Researcher: A leucine at the very end of the target's sequence lies in the site this nanobody covers. The target is YbeD from Piscirickettsia, and numbering runs sequentially along each chain, without an antibody scheme.

The target sequence is: MKTDNFKELLEENYTWPAEYPFKFIVPKDQIDLVLALFPEQMVKQTPSKKGNYISISCKKWVQSSEAVLALYEQAAQIQGLISL

The starting nanobody is: QVQLVETGGGLVQPGGSLRLSCTASGFSSRTAAMYWVRQAPGKGLEWLSGIILRKGYPSYARSVKGRFTISRDNAKNTLYLQMNSLQPDDTAVYFCVKVVADDDGEWFEFYWGQGTQVTVSS

Modelled complex:
Amino acid sequence: MKTDNFKELLEENYTWPAEYPFKFIVPKDQIDLVLALFPEQMVKQTPSKKGNYISISCKKWVQSSEAVLALYEQAAQIQGLISL
Amino acid sequence: QVQLVETGGGLVQPGGSLRLSCTASGFSSRTAAMYWVRQAPGKGLEWLSGIILRKGYPSYARSVKGRFTISRDNAKNTLYLQMNSLQPDDTAVYFCVKVVADDDGEWFEFYWGQGTQVTVSS
Repeated sequence: MKTDNFKELLEENYTWPAEYPFKFIVPKDQIDLVLALFPEQMVKQTPSKKGNYISISCKKWVQSSEAVLALYEQAAQIQGLISL
Repeated sequence: QVQLVETGGGLVQPGGSLRLSCTASGFSSRTAAMYWVRQAPGKGLEWLSGIILRKGYPSYARSVKGRFTISRDNAKNTLYLQMNSLQPDDTAVYFCVKVVADDDGEWFEFYWGQGTQVTVSS
């Protein structure tokens, strides 16, 4: 799969604005940085068994495929964050 | 049983290039993402680059962005890391990591390879 295809997949599967399901795994000491990406939103947080990592799920209304990609880019700056 | 095998490490001069490969074998379940992670001597883990497999979207840490390129070949179950402009502080053991998760992300596990040594020295 080509990495430049993700925007095309978004356009094929969504009509904007749309609700996009964001999912991340993040070290617990970085959680506040992730929550800042979802102000005033319902965010589901599930700690790992050992509590070192937290799984984050948030369905967010986004205006475009570019808005989805921008959030992934912002998230990628968080050390140890895994995008799903 | 999931097994990850990294290859392509070695000794290289500063400014040189290496291509790391990670081949997955054995039984595999729902793989959500794959990552390259390194550990320099006496240092912690640094998550360098990953791909969300269903989306094909790559990410890069600031330290390697522009120098390293992640890619994969689905037919060969192989993840690659092209490393250019290598410097001595890139010296580390490089690990391939498979991230398995359920649809909700409430259960997840990491599977690590054994690692491959990269040494950048004049």

Modeller: That leucine, L84, ends a loop beside the target's strands and helices. All structures and binding outcomes here are computed estimates, not measurements. Each step alters the template, meaning the best design so far.

Researcher: With R to G at position 30 and E to D at position 106, does the nanobody bind less or more avidly?

Modeller: More avidly, by prediction, and both enter the template. Position 30 in CDR1 has no lasting target contact either way. In CDR3, the shorter D106 keeps the salt bridge to target K44, while binder D104 and G105 gain backbone hydrogen bonds to target K44 and T46. The shorter acid may draw the loop closer, but neither substitution can be credited alone.

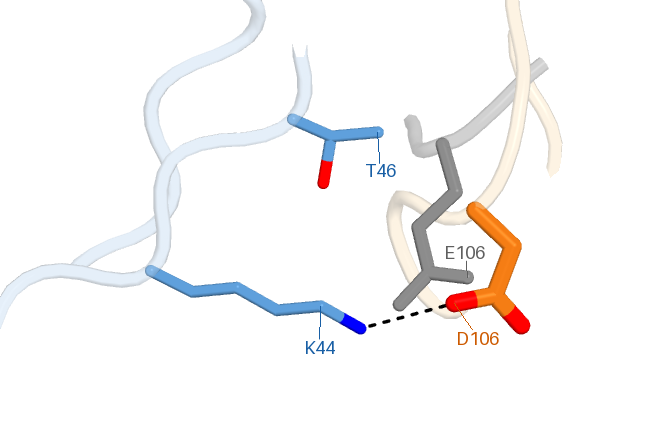
E to D at position 106, old side chain gray and new orange, with target K44 and T46 in blue. The close-ups each come from a single predicted structure, whose polar contacts are dashed; the text follows the consensus of the predictions, so the two can differ.

Researcher: K to I at position 55: good idea or bad for binding?

Modeller: Good idea: predicted affinity rises, and I55 stays. This CDR2 lysine touches target F6 and hydrogen bonds to Y20, Y72 and the L84 backbone. Isoleucine simply rests against Y72. Binder T31, A33 and R54 gain contacts with target K23, L84 and Y20, respectively, though binder K65 loses its salt bridge to target E73. A nonpolar side chain probably suits this aromatic patch better than a charge.

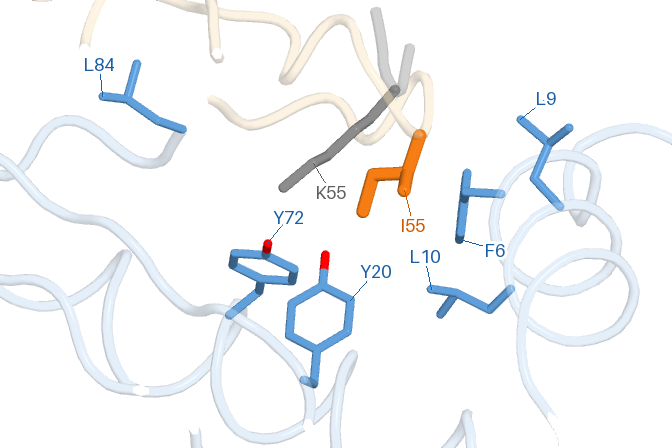
K to I at position 55, with target F6, Y20, Y72 and L84.

Researcher: For I to N at position 52, which way does binding move?

Modeller: Downward in the prediction, so the template stands. In CDR2, I52 lies against target Y72, S83 and L84. Asparagine leaves Y72 and adds a hydrogen bond to S83, but binder Y35 loses its own bond to the S83 backbone, and binder T31 and A33 lose their new contacts. The amide may disturb more than it contributes.

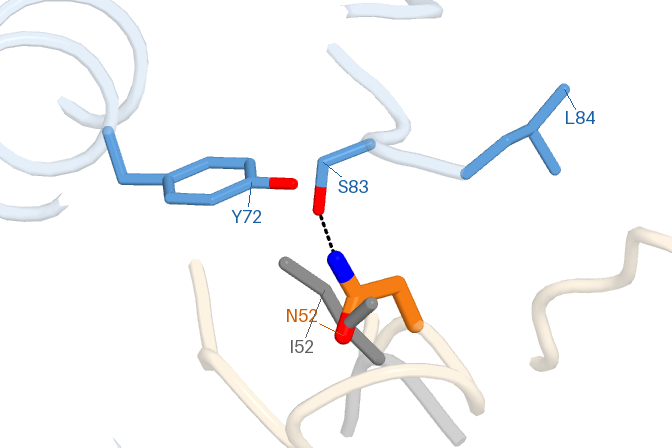
I to N at position 52, with target Y72, S83 and L84.

Researcher: Does I to T at position 52 favour or disfavour binding?

Modeller: It favours predicted binding, and T52 joins the template. Threonine also leaves target Y72 and keeps S83 and L84, but costs nothing elsewhere. Its small, branched shape may fit the target's tail more comfortably, although no added contact explains the gain.

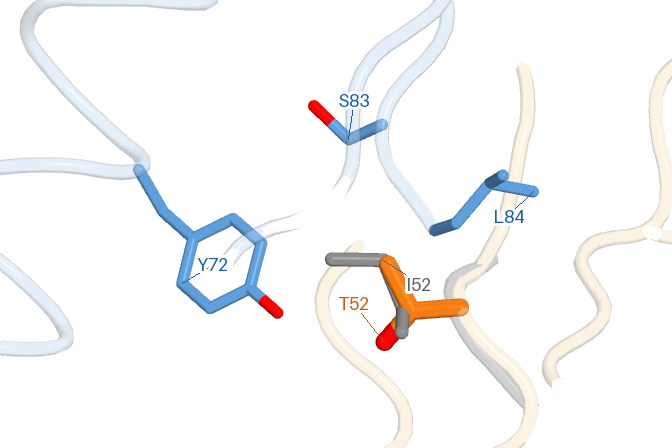
I to T at position 52, with target Y72, S83 and L84.

Researcher: Does the variant with D to A at position 103 bind less or more avidly?

Modeller: About equally, as modelled, so D103 remains. Either residue hydrogen bonds to target K23 through the CDR3 backbone, which suggests the acidic side chain adds little.

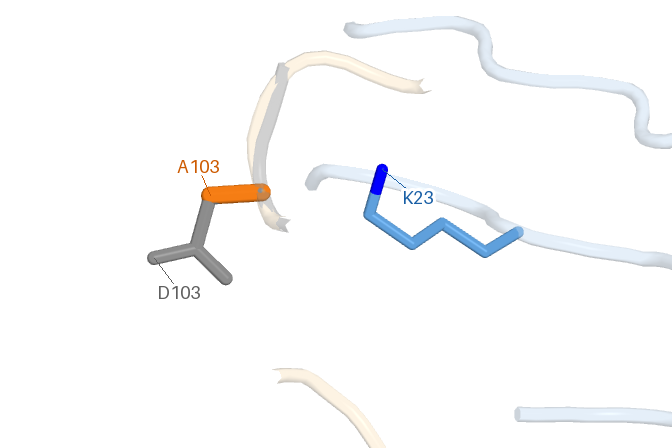
D to A at position 103, with target K23.

Researcher: T to M at position 52 with P to E at position 58: good idea or bad?

Modeller: Bad idea; predicted binding drops, and neither is kept. Methionine reaches target Y72 as well as S83 and L84. Glutamate trades proline's contact with target F6 for a salt bridge to K2. Binder A33 and R54 lose their packing against target L84 and Y20. Either extra bulk or losing the rigid proline could be shifting CDR2.

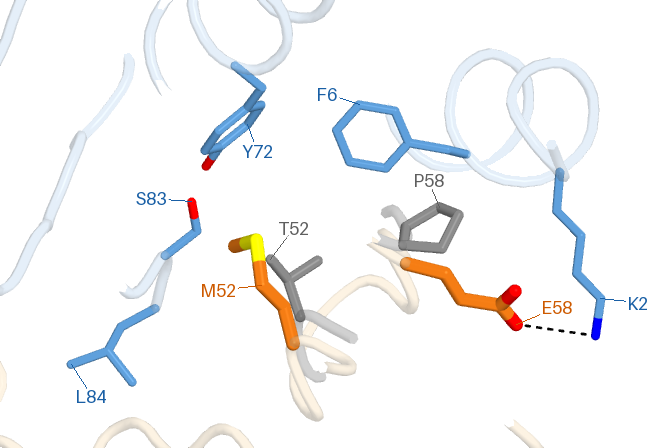
T to M at position 52 and P to E at position 58, with target K2, F6, Y72, S83 and L84.

Researcher: What direction does binding take with I to K at position 55 and G to D at position 105?

Modeller: Steeply downward, by prediction; the template is unchanged. Lysine exchanges packing against target L10 and Y72 for contacts with F6 and L84 and hydrogen bonds to P21, Y72 and L84. Aspartate replaces glycine's backbone bond to target T46 with a salt bridge to K23. Binder T31 and A33 both leave target L84. Lysine's earlier showing suggests it contributes, but aspartate's share is unclear.

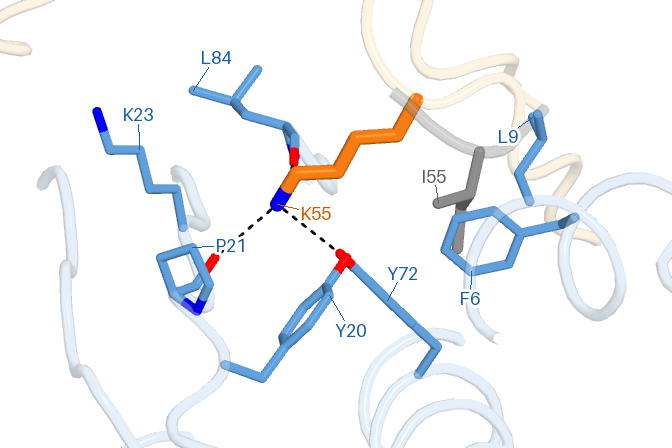
I to K at position 55, with target F6, P21, Y72 and L84.

Researcher: Do Y to W at position 57 and G to L at position 105 favour or disfavour binding?

Modeller: Together they strongly disfavour modelled binding and are dropped. In CDR2, tryptophan keeps tyrosine's contacts with target F6, L69 and Y72, adding T3. Leucine retains the backbone bond to target T46 and presses against K23, S55 and L84, while binder T31 and A33 lose their hold there. Leucine may displace CDR1, though tryptophan's effect is not isolated.

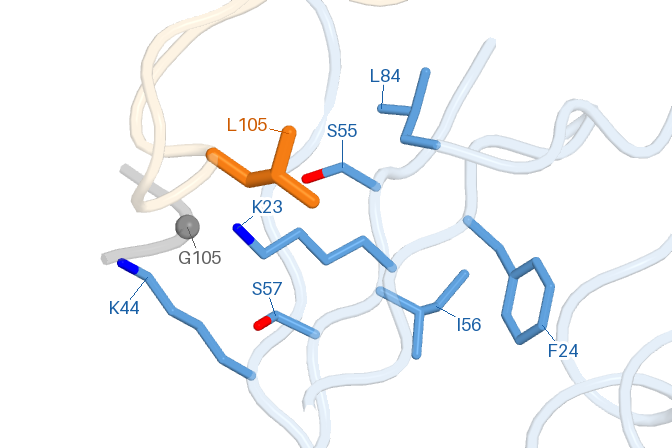
G to L at position 105, with target K23, S55 and L84.

Researcher: Is binding less or more avid with A to R at position 101?

Modeller: Far less avid, the prediction says, so A101 stays. This CDR3 alanine only grazes target K23 and L84. Arginine lies against both, plus I25, and hydrogen bonds to target S55, S57 and the I56 backbone. But it brings positive charge beside K23, and binder D102 and D103 lose their backbone bonds to that lysine. Repulsion and crowding plausibly outweigh the new bonds.

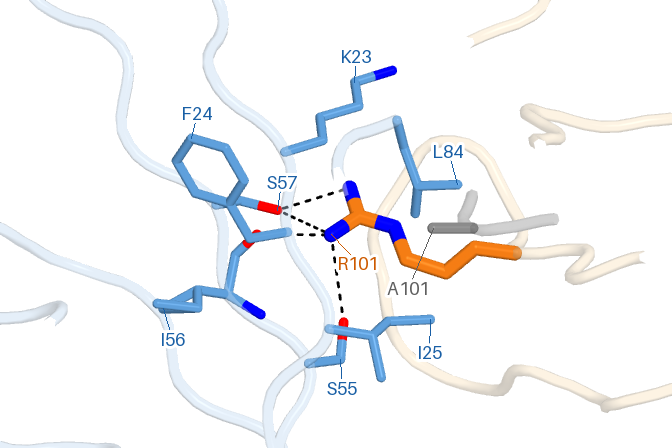
A to R at position 101, with target K23, I25, S55, S57 and L84.

Researcher: G to V at position 105, alone: good idea or bad?

Modeller: Bad idea; computed binding drops sharply, and glycine remains. Valine contacts target K23 and S55, and the backbone bond moves from T46 to S55. Binder T31 and A33 lose target K23 and L84, while binder R54 comes near the like charge of K23. The loop seems to need glycine's smallness or its backbone freedom.

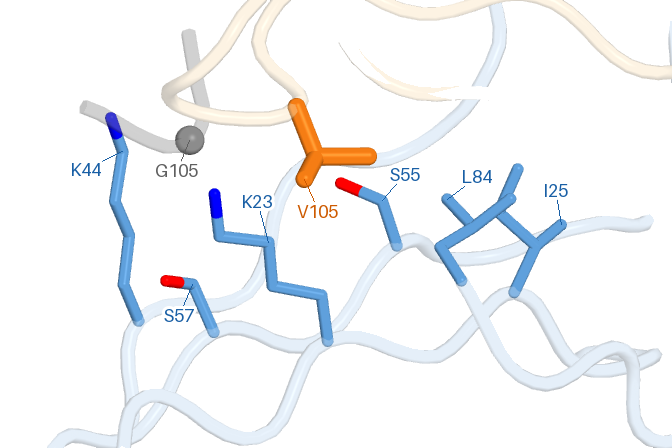
G to V at position 105, with target K23, I25, S55 and L84.

Researcher: Which way does binding go when P to I at position 58 accompanies G to V at position 105?

Modeller: Downward, as predicted against the template, so neither is adopted. Isoleucine gives up proline's contact with target F6. Valine again bonds to target S55 instead of T46 and leans on K23 and L84, which binder T31 and A33 release. The contacts do not clearly explain why the fall is milder than with valine alone.

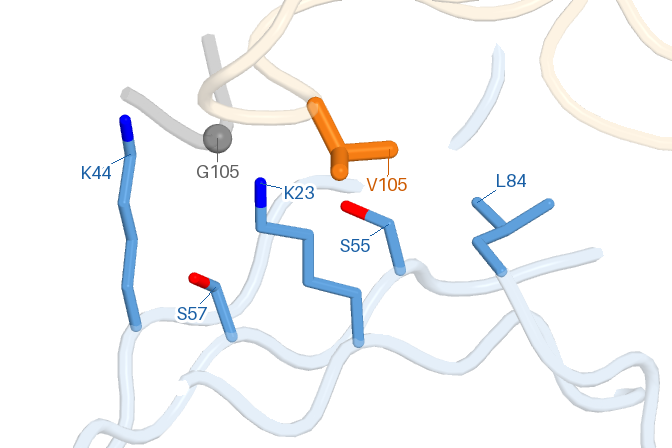
G to V at position 105, with target K23, K44, S55 and L84.

Researcher: Comment on whether T to N at position 52 with G to I at position 105 favours binding.

Modeller: The pair heavily disfavours predicted binding and is discarded. Asparagine keeps target S83 and L84 and bonds to the L84 backbone, but binder Y35 again loses its hydrogen bond. Isoleucine preserves the bond to target T46 yet pushes against K23, S55 and L84, and binder T31 and A33 each lose a contact. Both echo earlier disturbances, so both may contribute.

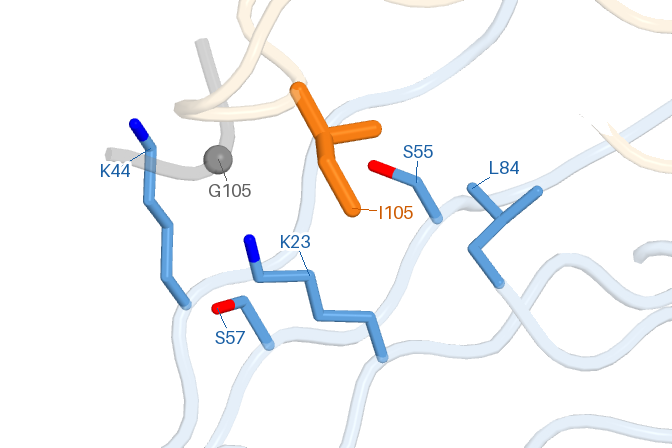
G to I at position 105, with target K23, S55 and L84.

Researcher: With T to R at position 31 and T to L at position 52, is binding less or more avid?

Modeller: Much less avid in the model; both threonines stay. Arginine keeps target K23 and L84 and bonds to the backbones of P21 and L84, while leucine adds target Y72. Binder R54 loses its own bond to target P21, and binder A33 leaves target L84. The arginines may compete, or leucine may be too large.

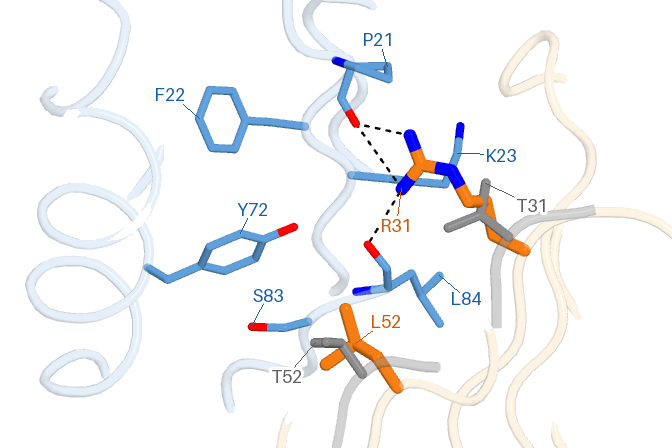
T to R at position 31 and T to L at position 52, with target P21, K23, Y72 and L84.

Researcher: I to M at position 51: good idea or bad?

Modeller: Neither, really. Predicted binding holds steady, and I51 is retained. Although this position is in CDR2, neither side chain consistently touches the target.

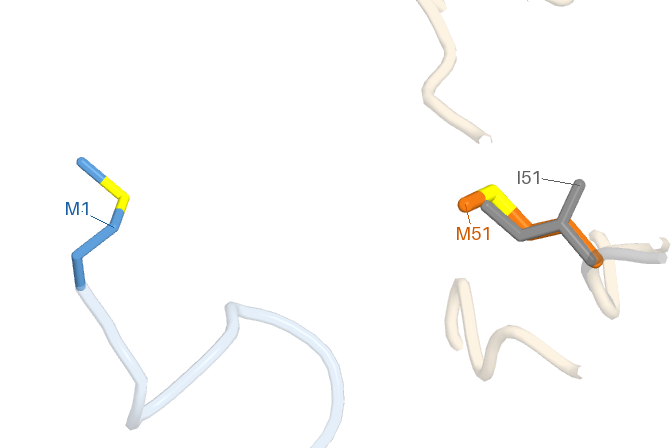
I to M at position 51, with target M1.

Researcher: For S to T at position 28, what is the direction of any change?

Modeller: No clear change in binding is expected, so S28 stays. Both residues sit away from the target in CDR1, presumably leaving the added methyl group nothing to meet.

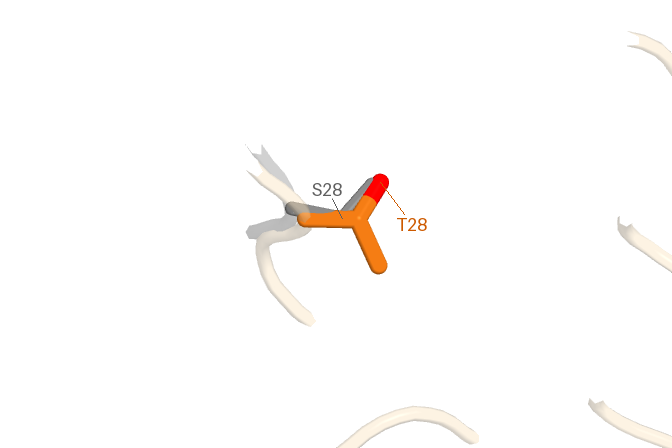
S to T at position 28, with no target residue near enough to draw.

Researcher: Does Y to I at position 35 favour or disfavour binding?

Modeller: It greatly disfavours computed binding, and Y35 is kept. Both residues reach target I82 from CDR1, but isoleucine has no hydroxyl, and the hydrogen bond to the target's S83 backbone disappears. Binder A33, R54 and I55 also lose packing with target L84, Y20 and L10. Tyrosine probably helps seat the wider interface.

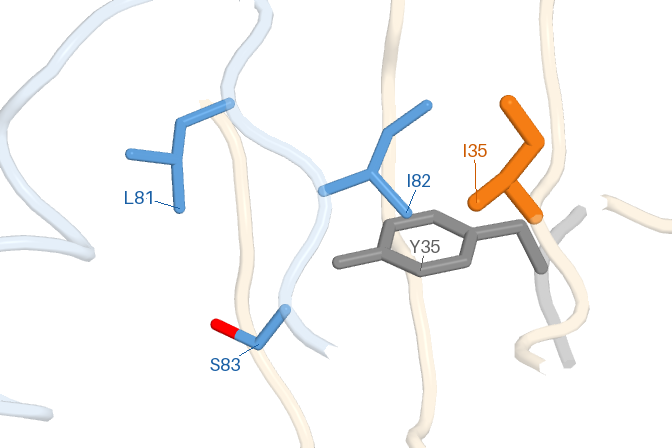
Y to I at position 35, with target L81, I82 and S83.

Researcher: Which design comes out best overall?

Modeller: The one carrying R to G at position 30, I to T at position 52, K to I at position 55 and E to D at position 106. It is predicted to bind far better than the start, with a confidently modelled interface.

Its sequence is: QVQLVETGGGLVQPGGSLRLSCTASGFSSGTAAMYWVRQAPGKGLEWLSGITLRIGYPSYARSVKGRFTISRDNAKNTLYLQMNSLQPDDTAVYFCVKVVADDDGDWFEFYWGQGTQVTVSS

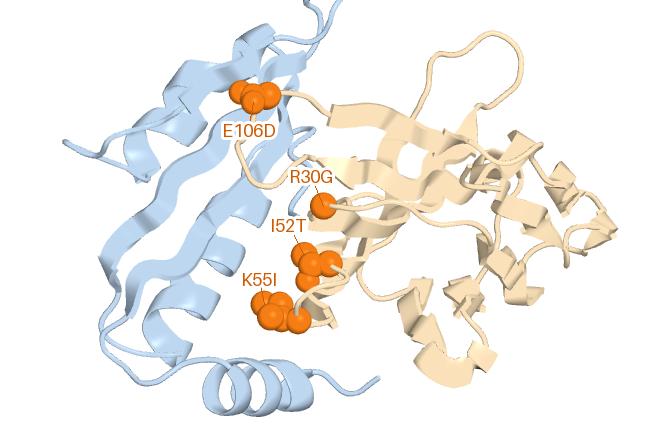
The whole final complex, target pale blue and binder pale orange, with side chains that differ from the start as orange spheres.

Researcher: What does this target want from a binder?

Modeller: The predictions favour a close fit around the target's tail, I82 to L84, using the binder's hydrogen-bonding Y35, a compact threonine at 52, and small T31 and A33. Against the target's helices they prefer nonpolar I55 to lysine, alongside binder Y57 and P58. Along the strands, they favour CDR3 backbone bonds to target K23, K44 and T46, with alanine at binder position 101, glycine at 105 and an acid at 106. Binder F108 and F110 cover target I25 and Y53, though no step tests them.

They argue against replacing binder G105 or Y35, putting asparagine or a long side chain at 52, and bringing positive charge near target K23. Extra contacts are no guarantee: every variant with weaker predicted binding gains some, yet loses the one between binder A33 and target L84.